Researcher: The target is a PD-(D/E)XK endonuclease-like domain-containing protein.

Target sequence: MIQFDEKSHTYTLDGVELPSVTHICRFLAYDYKSDKPWLAETAARRGTAVHEACALIDYGETPEETPEIAGYLKAYRRFLKDYRPDWELIEHPMGNLEFGYAGTLDRYGTLYDGRSCILDIKTGQLHGPSLRAQLTAYQELMPPWHSTPDYLYALKLSKDGTYELTEVRYDLELLKICLFMNQAVERKNHA

Starting nanobody, numbered sequentially along the chain: QVQLQESGGGLVQAGGSLRLSCAASGFTFSLNPMGWYRQAPGKEREFVAWIFRRGGTKYADSVKGRFTISRDNAKNTVYLQMNSLKPEDTAVYYCARVRVLRGYYVDYWGQGTQVTVSS

Modelled complex:
Amino acid sequence: MIQFDEKSHTYTLDGVELPSVTHICRFLAYDYKSDKPWLAETAARRGTAVHEACALIDYGETPEETPEIAGYLKAYRRFLKDYRPDWELIEHPMGNLEFGYAGTLDRYGTLYDGRSCILDIKTGQLHGPSLRAQLTAYQELMPPWHSTPDYLYALKLSKDGTYELTEVRYDLELLKICLFMNQAVERKNHA
Amino acid sequence: QVQLQESGGGLVQAGGSLRLSCAASGFTFSLNPMGWYRQAPGKEREFVAWIFRRGGTKYADSVKGRFTISRDNAKNTVYLQMNSLKPEDTAVYYCARVRVLRGYYVDYWGQGTQVTVSS
């Protein structure tokens, strides 16, 4: 059984601790933690609040809308009106002991025209290579009883109430590079 | 207040059919996944079927091909058509409001309706 501890941000599958999708893809991400850590913390807290509110909106419920997140929620409501998704999975943790990683996918389901997708909700800057690796990693974790998605999307929500839906290319070779790099670093650190 | 009220249960011979209904109120029915679960005496409540808001469905392997879940968003009602019934389908059937956040779970249950399949 897959378990995720929100406080430590750690995954365990059948008692085995696994690295997250974001951890294995870290080599492709911009890291500015050493610059202004409070900005990263604030952005993470806001992102968490937006994700939780979006899940309530999906069910037709009314989340608490602070000024900090109201624009992002307006953007999400516009996306829902335009694309009318039917989500089968929301914030769904997944893992694979053979592949050696775990993650939580934001959304999986179908859009108004029947196309299926994995969709990742973003409130910050988009990093193309990092997105390709992350969304490919989520697709590789999908259980066999769920259809392979037709599309991978990044949904960028903006404070001004606009959104951008961007198709992300499936890139297994980039994911494999991340996995090999992570394995090499982990063996060196544990040796 | 969320309320789910099942109807349509009863006694039926093996091989027969029944149609269960569940009237829902107190929430935005059309935006919420719904499901049917069942509980036989001395057993744990088990998944039967889910229906997503635009009609996508999932079924337990034991009922696939025999049961059909459907919904009418205009009437706030979810249905379970049960065909080719077997004695092992005997149970109390529960309507459920299903959430898909961090796994599948039920946050509201109906009161249940008894289905008895005699041989």

Modeller: All structures and binding effects here are computed estimates, presumably reasonable but not measured.

Researcher: Binder F52 touches target E88, binder L101 meets target A55, I90 and E91, and binder Y104 meets target E88 and L89. Will the target be bound less tightly after F52Y+L101I+Y104L?

Modeller: No, predicted binding is about equal, so the start remains the working design. In a shifted pose, Y52 meets target L89 and H92, I101 reaches the target's E52–Y59 helix, and binder L104 has no lasting contact. Gains and losses may cancel.

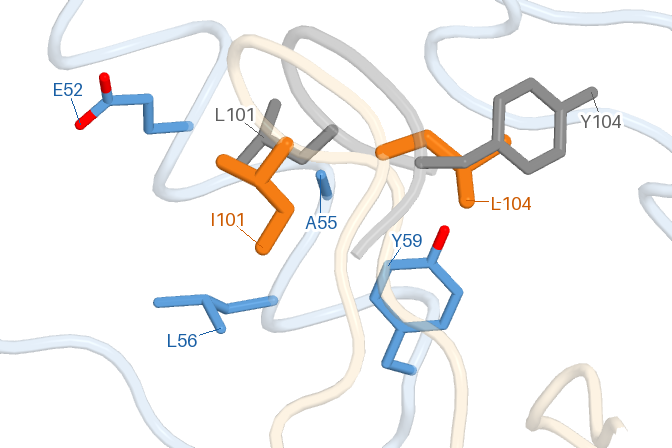
L101I+Y104L near target E52, A55, L56 and Y59, with old side chains gray, new ones orange and target residues blue. Throughout, dashed lines are the polar contacts of just the one model drawn; the description keeps to bonds found in a majority of the models.

Researcher: Binder R102 forms salt bridges with target E6 and E91. Would replacing it along with its neighbour, in L101I+R102K, hurt the grip?

Modeller: Yes, predicted binding is far weaker, with no reliable pose. Lysine may not reproduce arginine's bridges, though its effect isn't isolated.

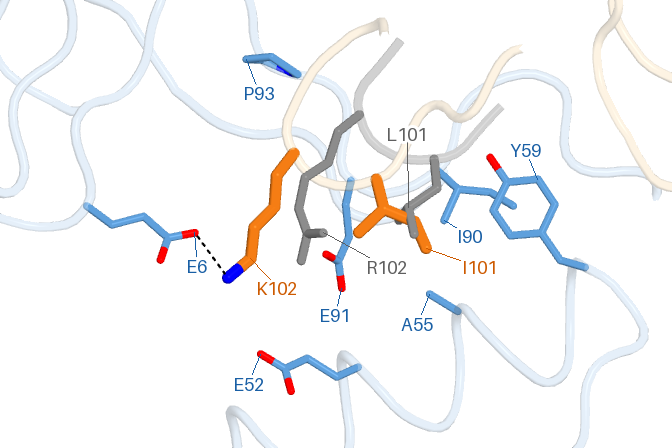
L101I+R102K near target E6, I90 and E91.

Researcher: Binder R54 hydrogen-bonds around target D86, and binder R99 pairs with target E61. In what direction would F52Y+R54S+R99Y move binding?

Modeller: Downward, by prediction. The pose is uncertain, but removing two arginines plausibly suits this acidic surface poorly.

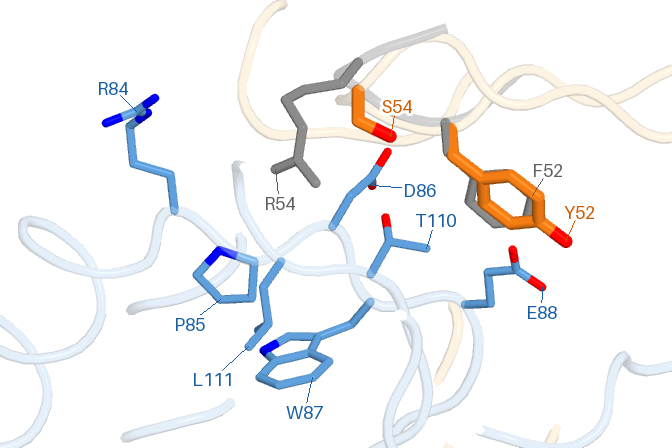
F52Y+R54S overlaid on the earlier pose, near target D86 and E88.

Researcher: Binder K58 pairs with target E88, and binder V100 lies against target E88–I90. Does F52Y+K58Y+V100G help or hurt?

Modeller: It helps predicted binding and becomes the working design. Y52 hydrogen-bonds to target H92, Y58 meets target W145, and G100 keeps the backbone bond to target Y59. The pose shifts, perhaps to a better fit, but no single replacement earns the credit.

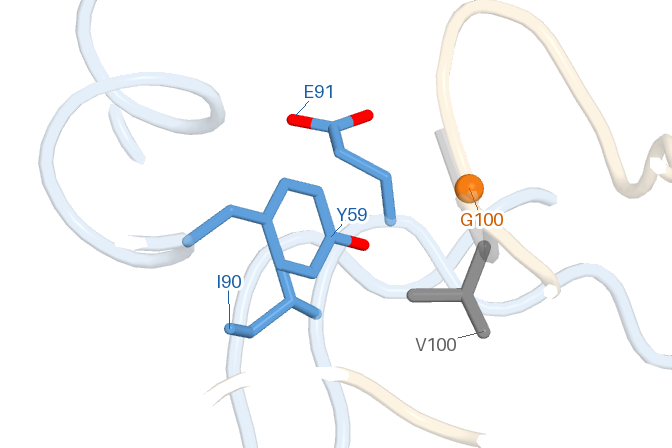
V100G near target Y59, I90 and E91.

Researcher: Binder R53 bonds to the target backbone at D58 and W87, R54 pairs with target D86, and G56 grazes target E88. If the working design acquires R53E+R54E+G56Q, which way does binding move?

Modeller: Sharply downward in the prediction, with no dependable pose. The target's acidic side chains probably repel the glutamates.

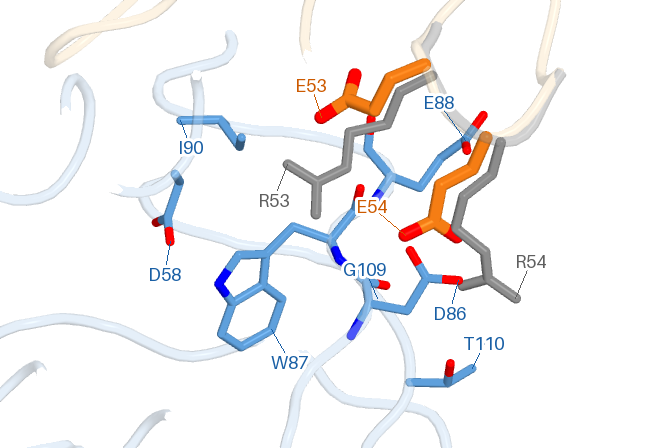
R53E+R54E overlaid on the earlier pose, near target D58, D86 and E88.

Researcher: Binder L31, P33 and G100 all contact target Y59. Is L31F+P33I+G100L worse at binding?

Modeller: Yes, it is predicted to be worse. L100 reaches target E91 and H92, but I33 only brushes target Y59, and binder Y104 loses target H92. Leucine may crowd that tyrosine out.

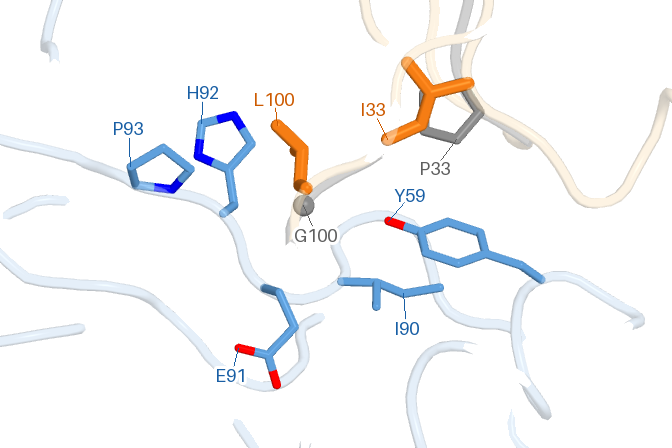
P33I+G100L near target Y59, E91 and H92.

Researcher: Binder Y58 rests against target W145, and G100 bonds to target Y59. Will the target be held less tightly after Y58L+G100D?

Modeller: Yes, less tightly, as modelled. L58 loses contact, and D100 takes over binder Y52's hydrogen bond to target H92. The lost aromatic contact or added negative charge could be responsible.

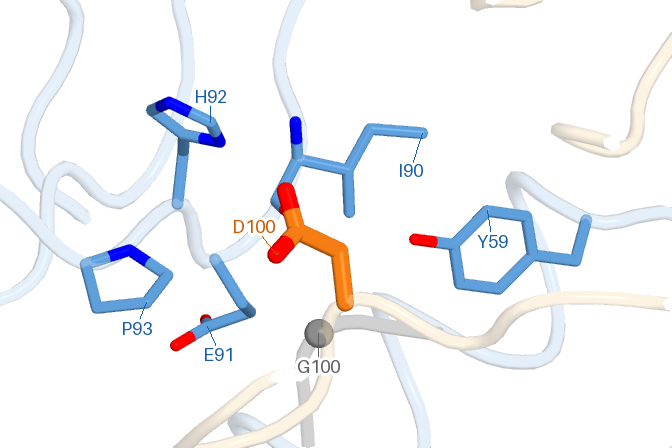
G100D near target H92 and P93.

Researcher: Binder Y104 contacts target H92 and P93. Would replacing it and that glycine, in G100H+Y104D, hurt the grip?

Modeller: No, the predicted grip improves, and both replacements carry forward. D104 makes no lasting contact, but H100 takes over target H92 and P93, while binder Y105 gains target I2 and P93. Histidine may supply aspartate's hydrogen bond without its charge at the interface.

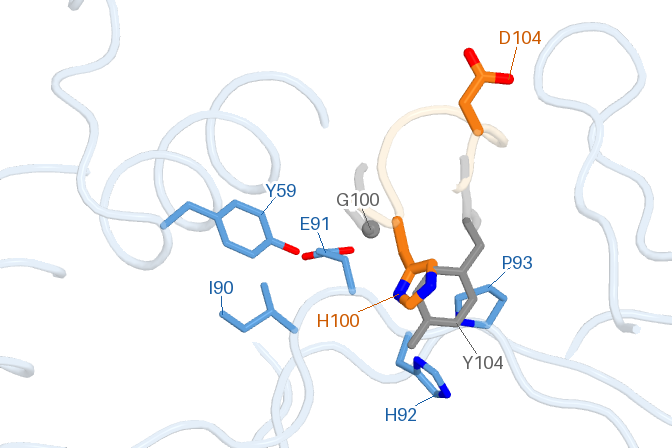
G100H+Y104D near target H92 and P93.

Researcher: Binder T57 grazes target W145, R99 contacts target Y59 and E61, and Y105 meets target M1, I2 and P93. Where would T57E+R99K+Y105I move binding?

Modeller: Downward, by prediction. K99 keeps the salt bridge but I105 disengages, so losing the tyrosine is a plausible cause.

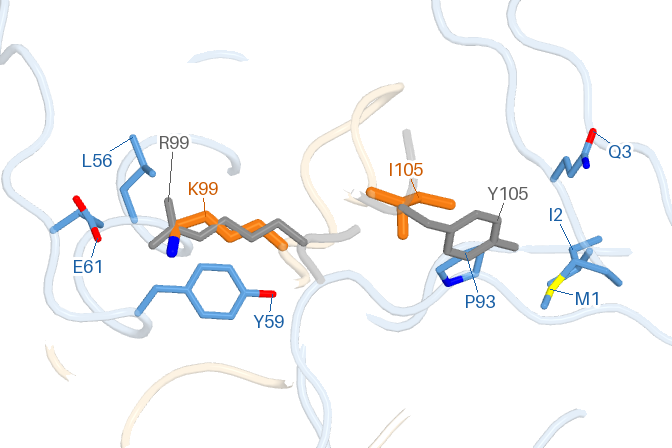
R99K+Y105I near target M1, I2, E61 and P93.

Researcher: Binder F29 has no stable target contact, Y52 touches target L89 and H92, and H100 bonds to target H92. Does F29L+Y52F+H100V help or hurt?

Modeller: It hurts predicted binding greatly. Binder L29 stays unengaged, F52 keeps its neighbours, and V100 touches target E91 and P93. Losing histidine's hydrogen bond or disturbing the loop around binder position 29 might matter.

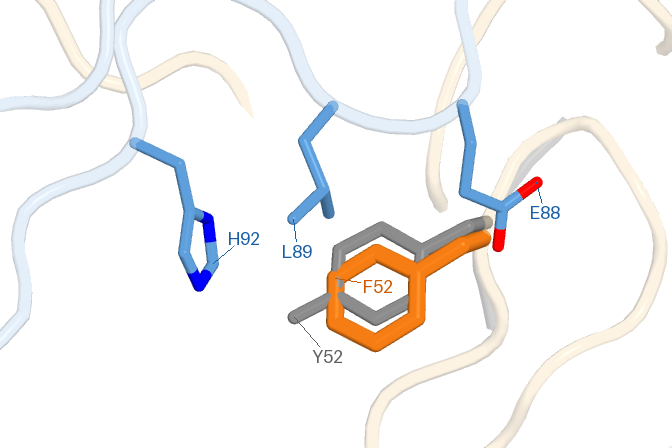
Y52F near target E88, L89 and H92.

Researcher: Binder P33 touches target Y59, L101 skims target A55, and D104 lacks a partner. If the working design acquires P33I+L101I+D104Y, which way does binding go?

Modeller: Upward in the prediction, giving a new working design. I33 keeps target Y59, I101 nestles against target E52, A55, L56 and Y59, and Y104 engages target M1 and I2. Better helix packing may contribute, but both isoleucines also appear in weaker variants, so context seems important.

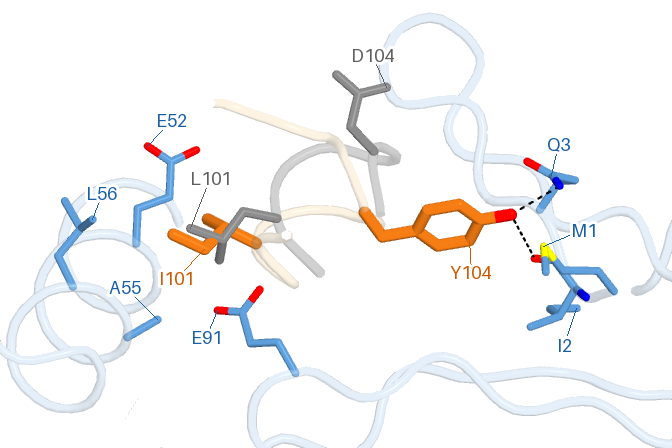
L101I+D104Y near target M1, I2, E52, A55 and L56.

Researcher: Binder Y52 touches target H92, and R97 pairs with target E61. Is Y52F+R97K worse at binding?

Modeller: Yes, far worse as modelled. Both contacts survive, but binder D107 approaches target E61. Repulsion there may contribute, though the contacts hardly explain so large a drop.

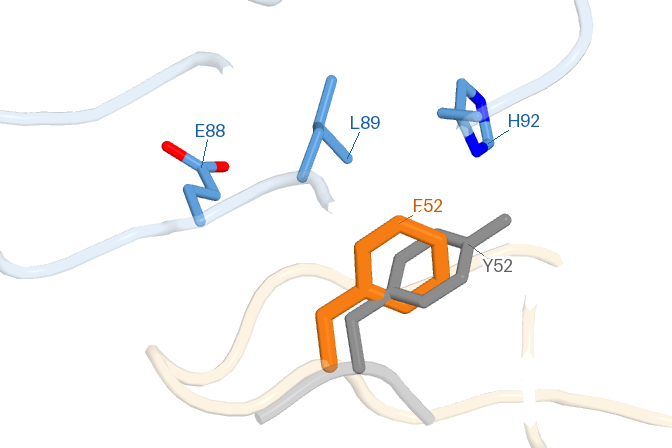
Y52F beside target E88, L89 and H92.

Researcher: Binder R54 contacts target D86 and E88, binder Y58 is now unengaged, and G103 grazes target F4 and E91. Will binding be looser after R54K+Y58K+G103L?

Modeller: Yes, it is predicted to be much looser. K54 keeps the salt bridge, but the pose shifts and binder R53 and R102 lose bonds to target W87 and E91, respectively. Replacing glycine may distort its loop.

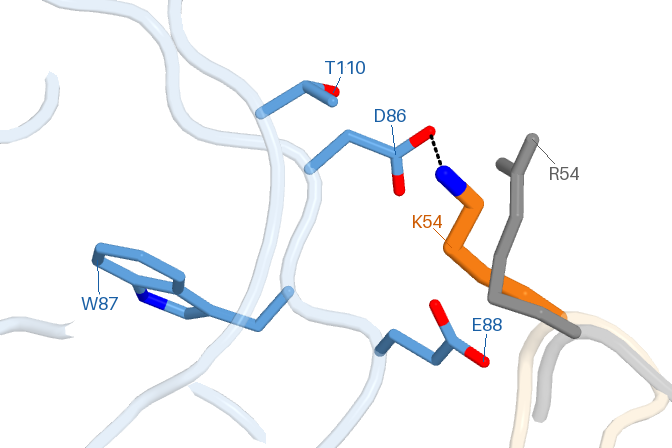
R54K near target D86 and E88.

Researcher: Binder R53 bonds to the target backbone, I101 sits against the target helix, and G103 makes only glancing contact. Would R53M+I101Y+G103V hurt the grip?

Modeller: Yes, the computed grip weakens greatly. M53 loses those bonds, Y101 moves to target H51, E52 and E91, and binder V103 has no lasting contact. Lost anchoring and added bulk could both contribute.

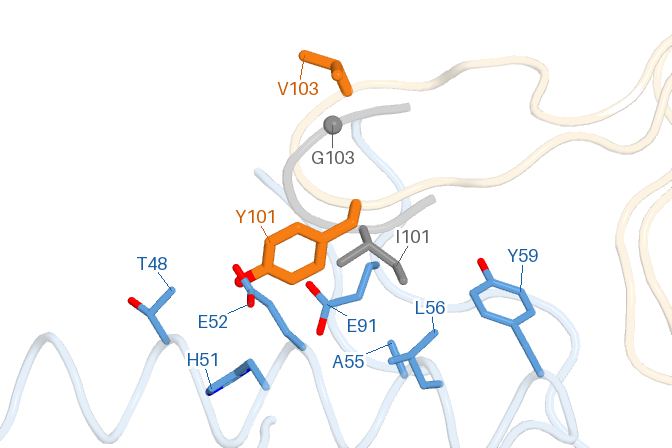
I101Y+G103V near target H51, E52 and E91.

Researcher: Binder Y52, R99 and I101 contact the target's H92, E61 and helix, respectively. In what direction would Y52T+R99M+I101L move binding?

Modeller: Downward, as modelled. T52 merely brushes target E88 and L89, M99 loses the salt bridge, and L101 retains only target E52 and L56. The losses probably add up.

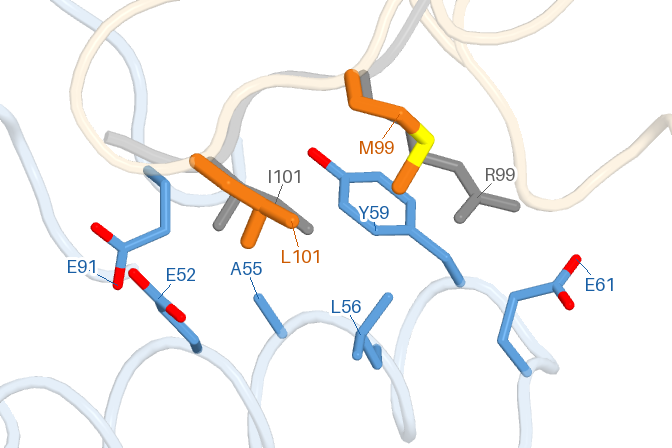
R99M+I101L near target E52, L56, Y59 and E61.

Researcher: Binder L31 and I101 both touch target Y59, while G103 skims target F4 and E91. Does L31G+I101P+G103R help or hurt?

Modeller: It hurts predicted binding badly, leaving no trustworthy pose. Lost hydrophobic contact and a reshaped loop are possible causes.

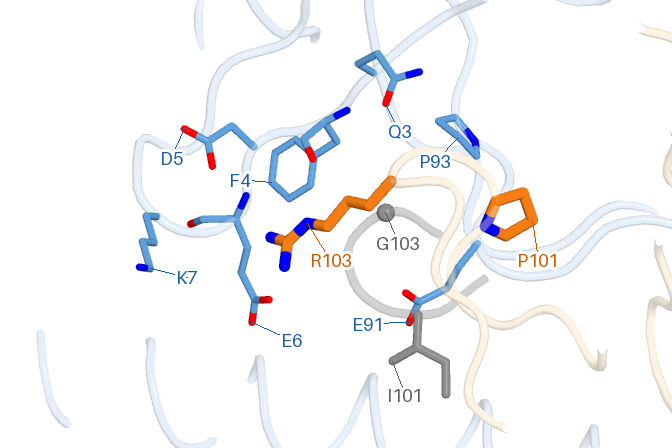
I101P+G103R overlaid on the earlier pose, near target F4, E6 and E91.

Researcher: Binder N32 bonds to target Y59, R54 pairs with target D86, and Y104 holds target M1 and I2. With N32Y+R54K+Y104L, which way would binding move?

Modeller: Steeply downward, by prediction. Y32 bonds to target E61, K54 keeps its bridge, and L104 meets target P93. Losing hydrogen bonds to the target backbone at I2, D58 and Y59 may outweigh these contacts.

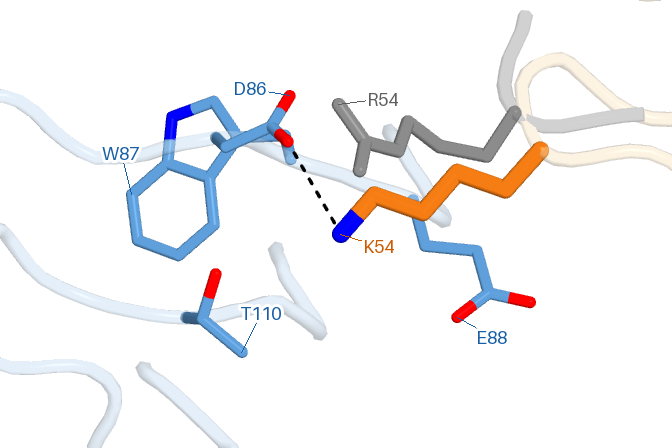
R54K beside target D86, W87 and E88.

Researcher: Binder Y52 touches target H92, and binder Y58 has no steady partner. Is Y52F+Y58K worse than the working design?

Modeller: No, predicted binding is about equivalent, and the working design stays. F52 touches target L89 and H92, and K58 reaches target M1. This suggests that the accompanying replacements drive the earlier drops involving either one.

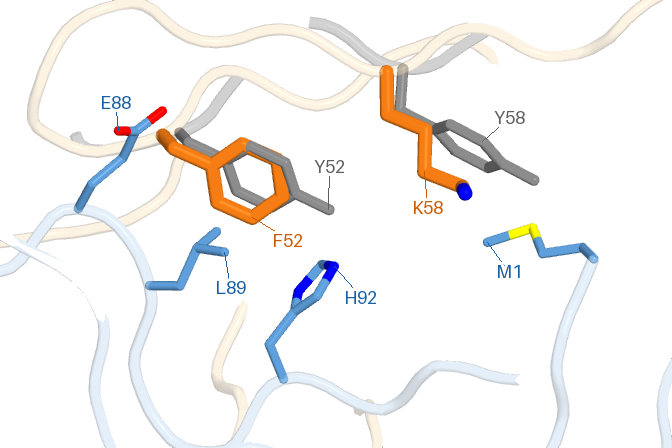
Y52F+Y58K near target M1, L89 and H92.

Researcher: Which design comes out best?

Modeller: The one carrying P33I+F52Y+K58Y+V100H+L101I, with a confidently modelled interface and far better predicted binding than the start.

Final sequence: QVQLQESGGGLVQAGGSLRLSCAASGFTFSLNIMGWYRQAPGKEREFVAWIYRRGGTYYADSVKGRFTISRDNAKNTVYLQMNSLKPEDTAVYYCARVRHIRGYYVDYWGQGTQVTVSS

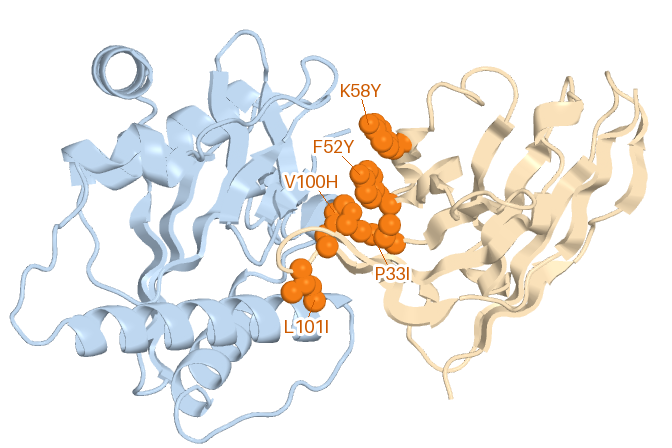
The final complex, with the target pale blue, the binder pale orange and side chains that differ from the start as orange spheres.

Researcher: What does this target want from a binder?

Modeller: The predictions favor arginines facing its acidic surface: binder R54 at target D86, R97 and R99 at target E61, and R102 at target E6 and E52. Binder R53 anchors the target backbone.

They also favor surrounding target Y59 with hydrophobic binder L31, I33 and I101, plus hydrogen bonds from binder N32 and the H100 backbone. An aromatic ring at binder position 52 suits target H92, and binder Y104 suits the target's N-terminus, while binder position 58 appears tolerant in the final design.

Every round combines replacements, so individual preferences remain inferences. Still, the predictions argue against replacing those arginines, even with lysine, enlarging binder G103, or putting tyrosine or proline at binder position 101.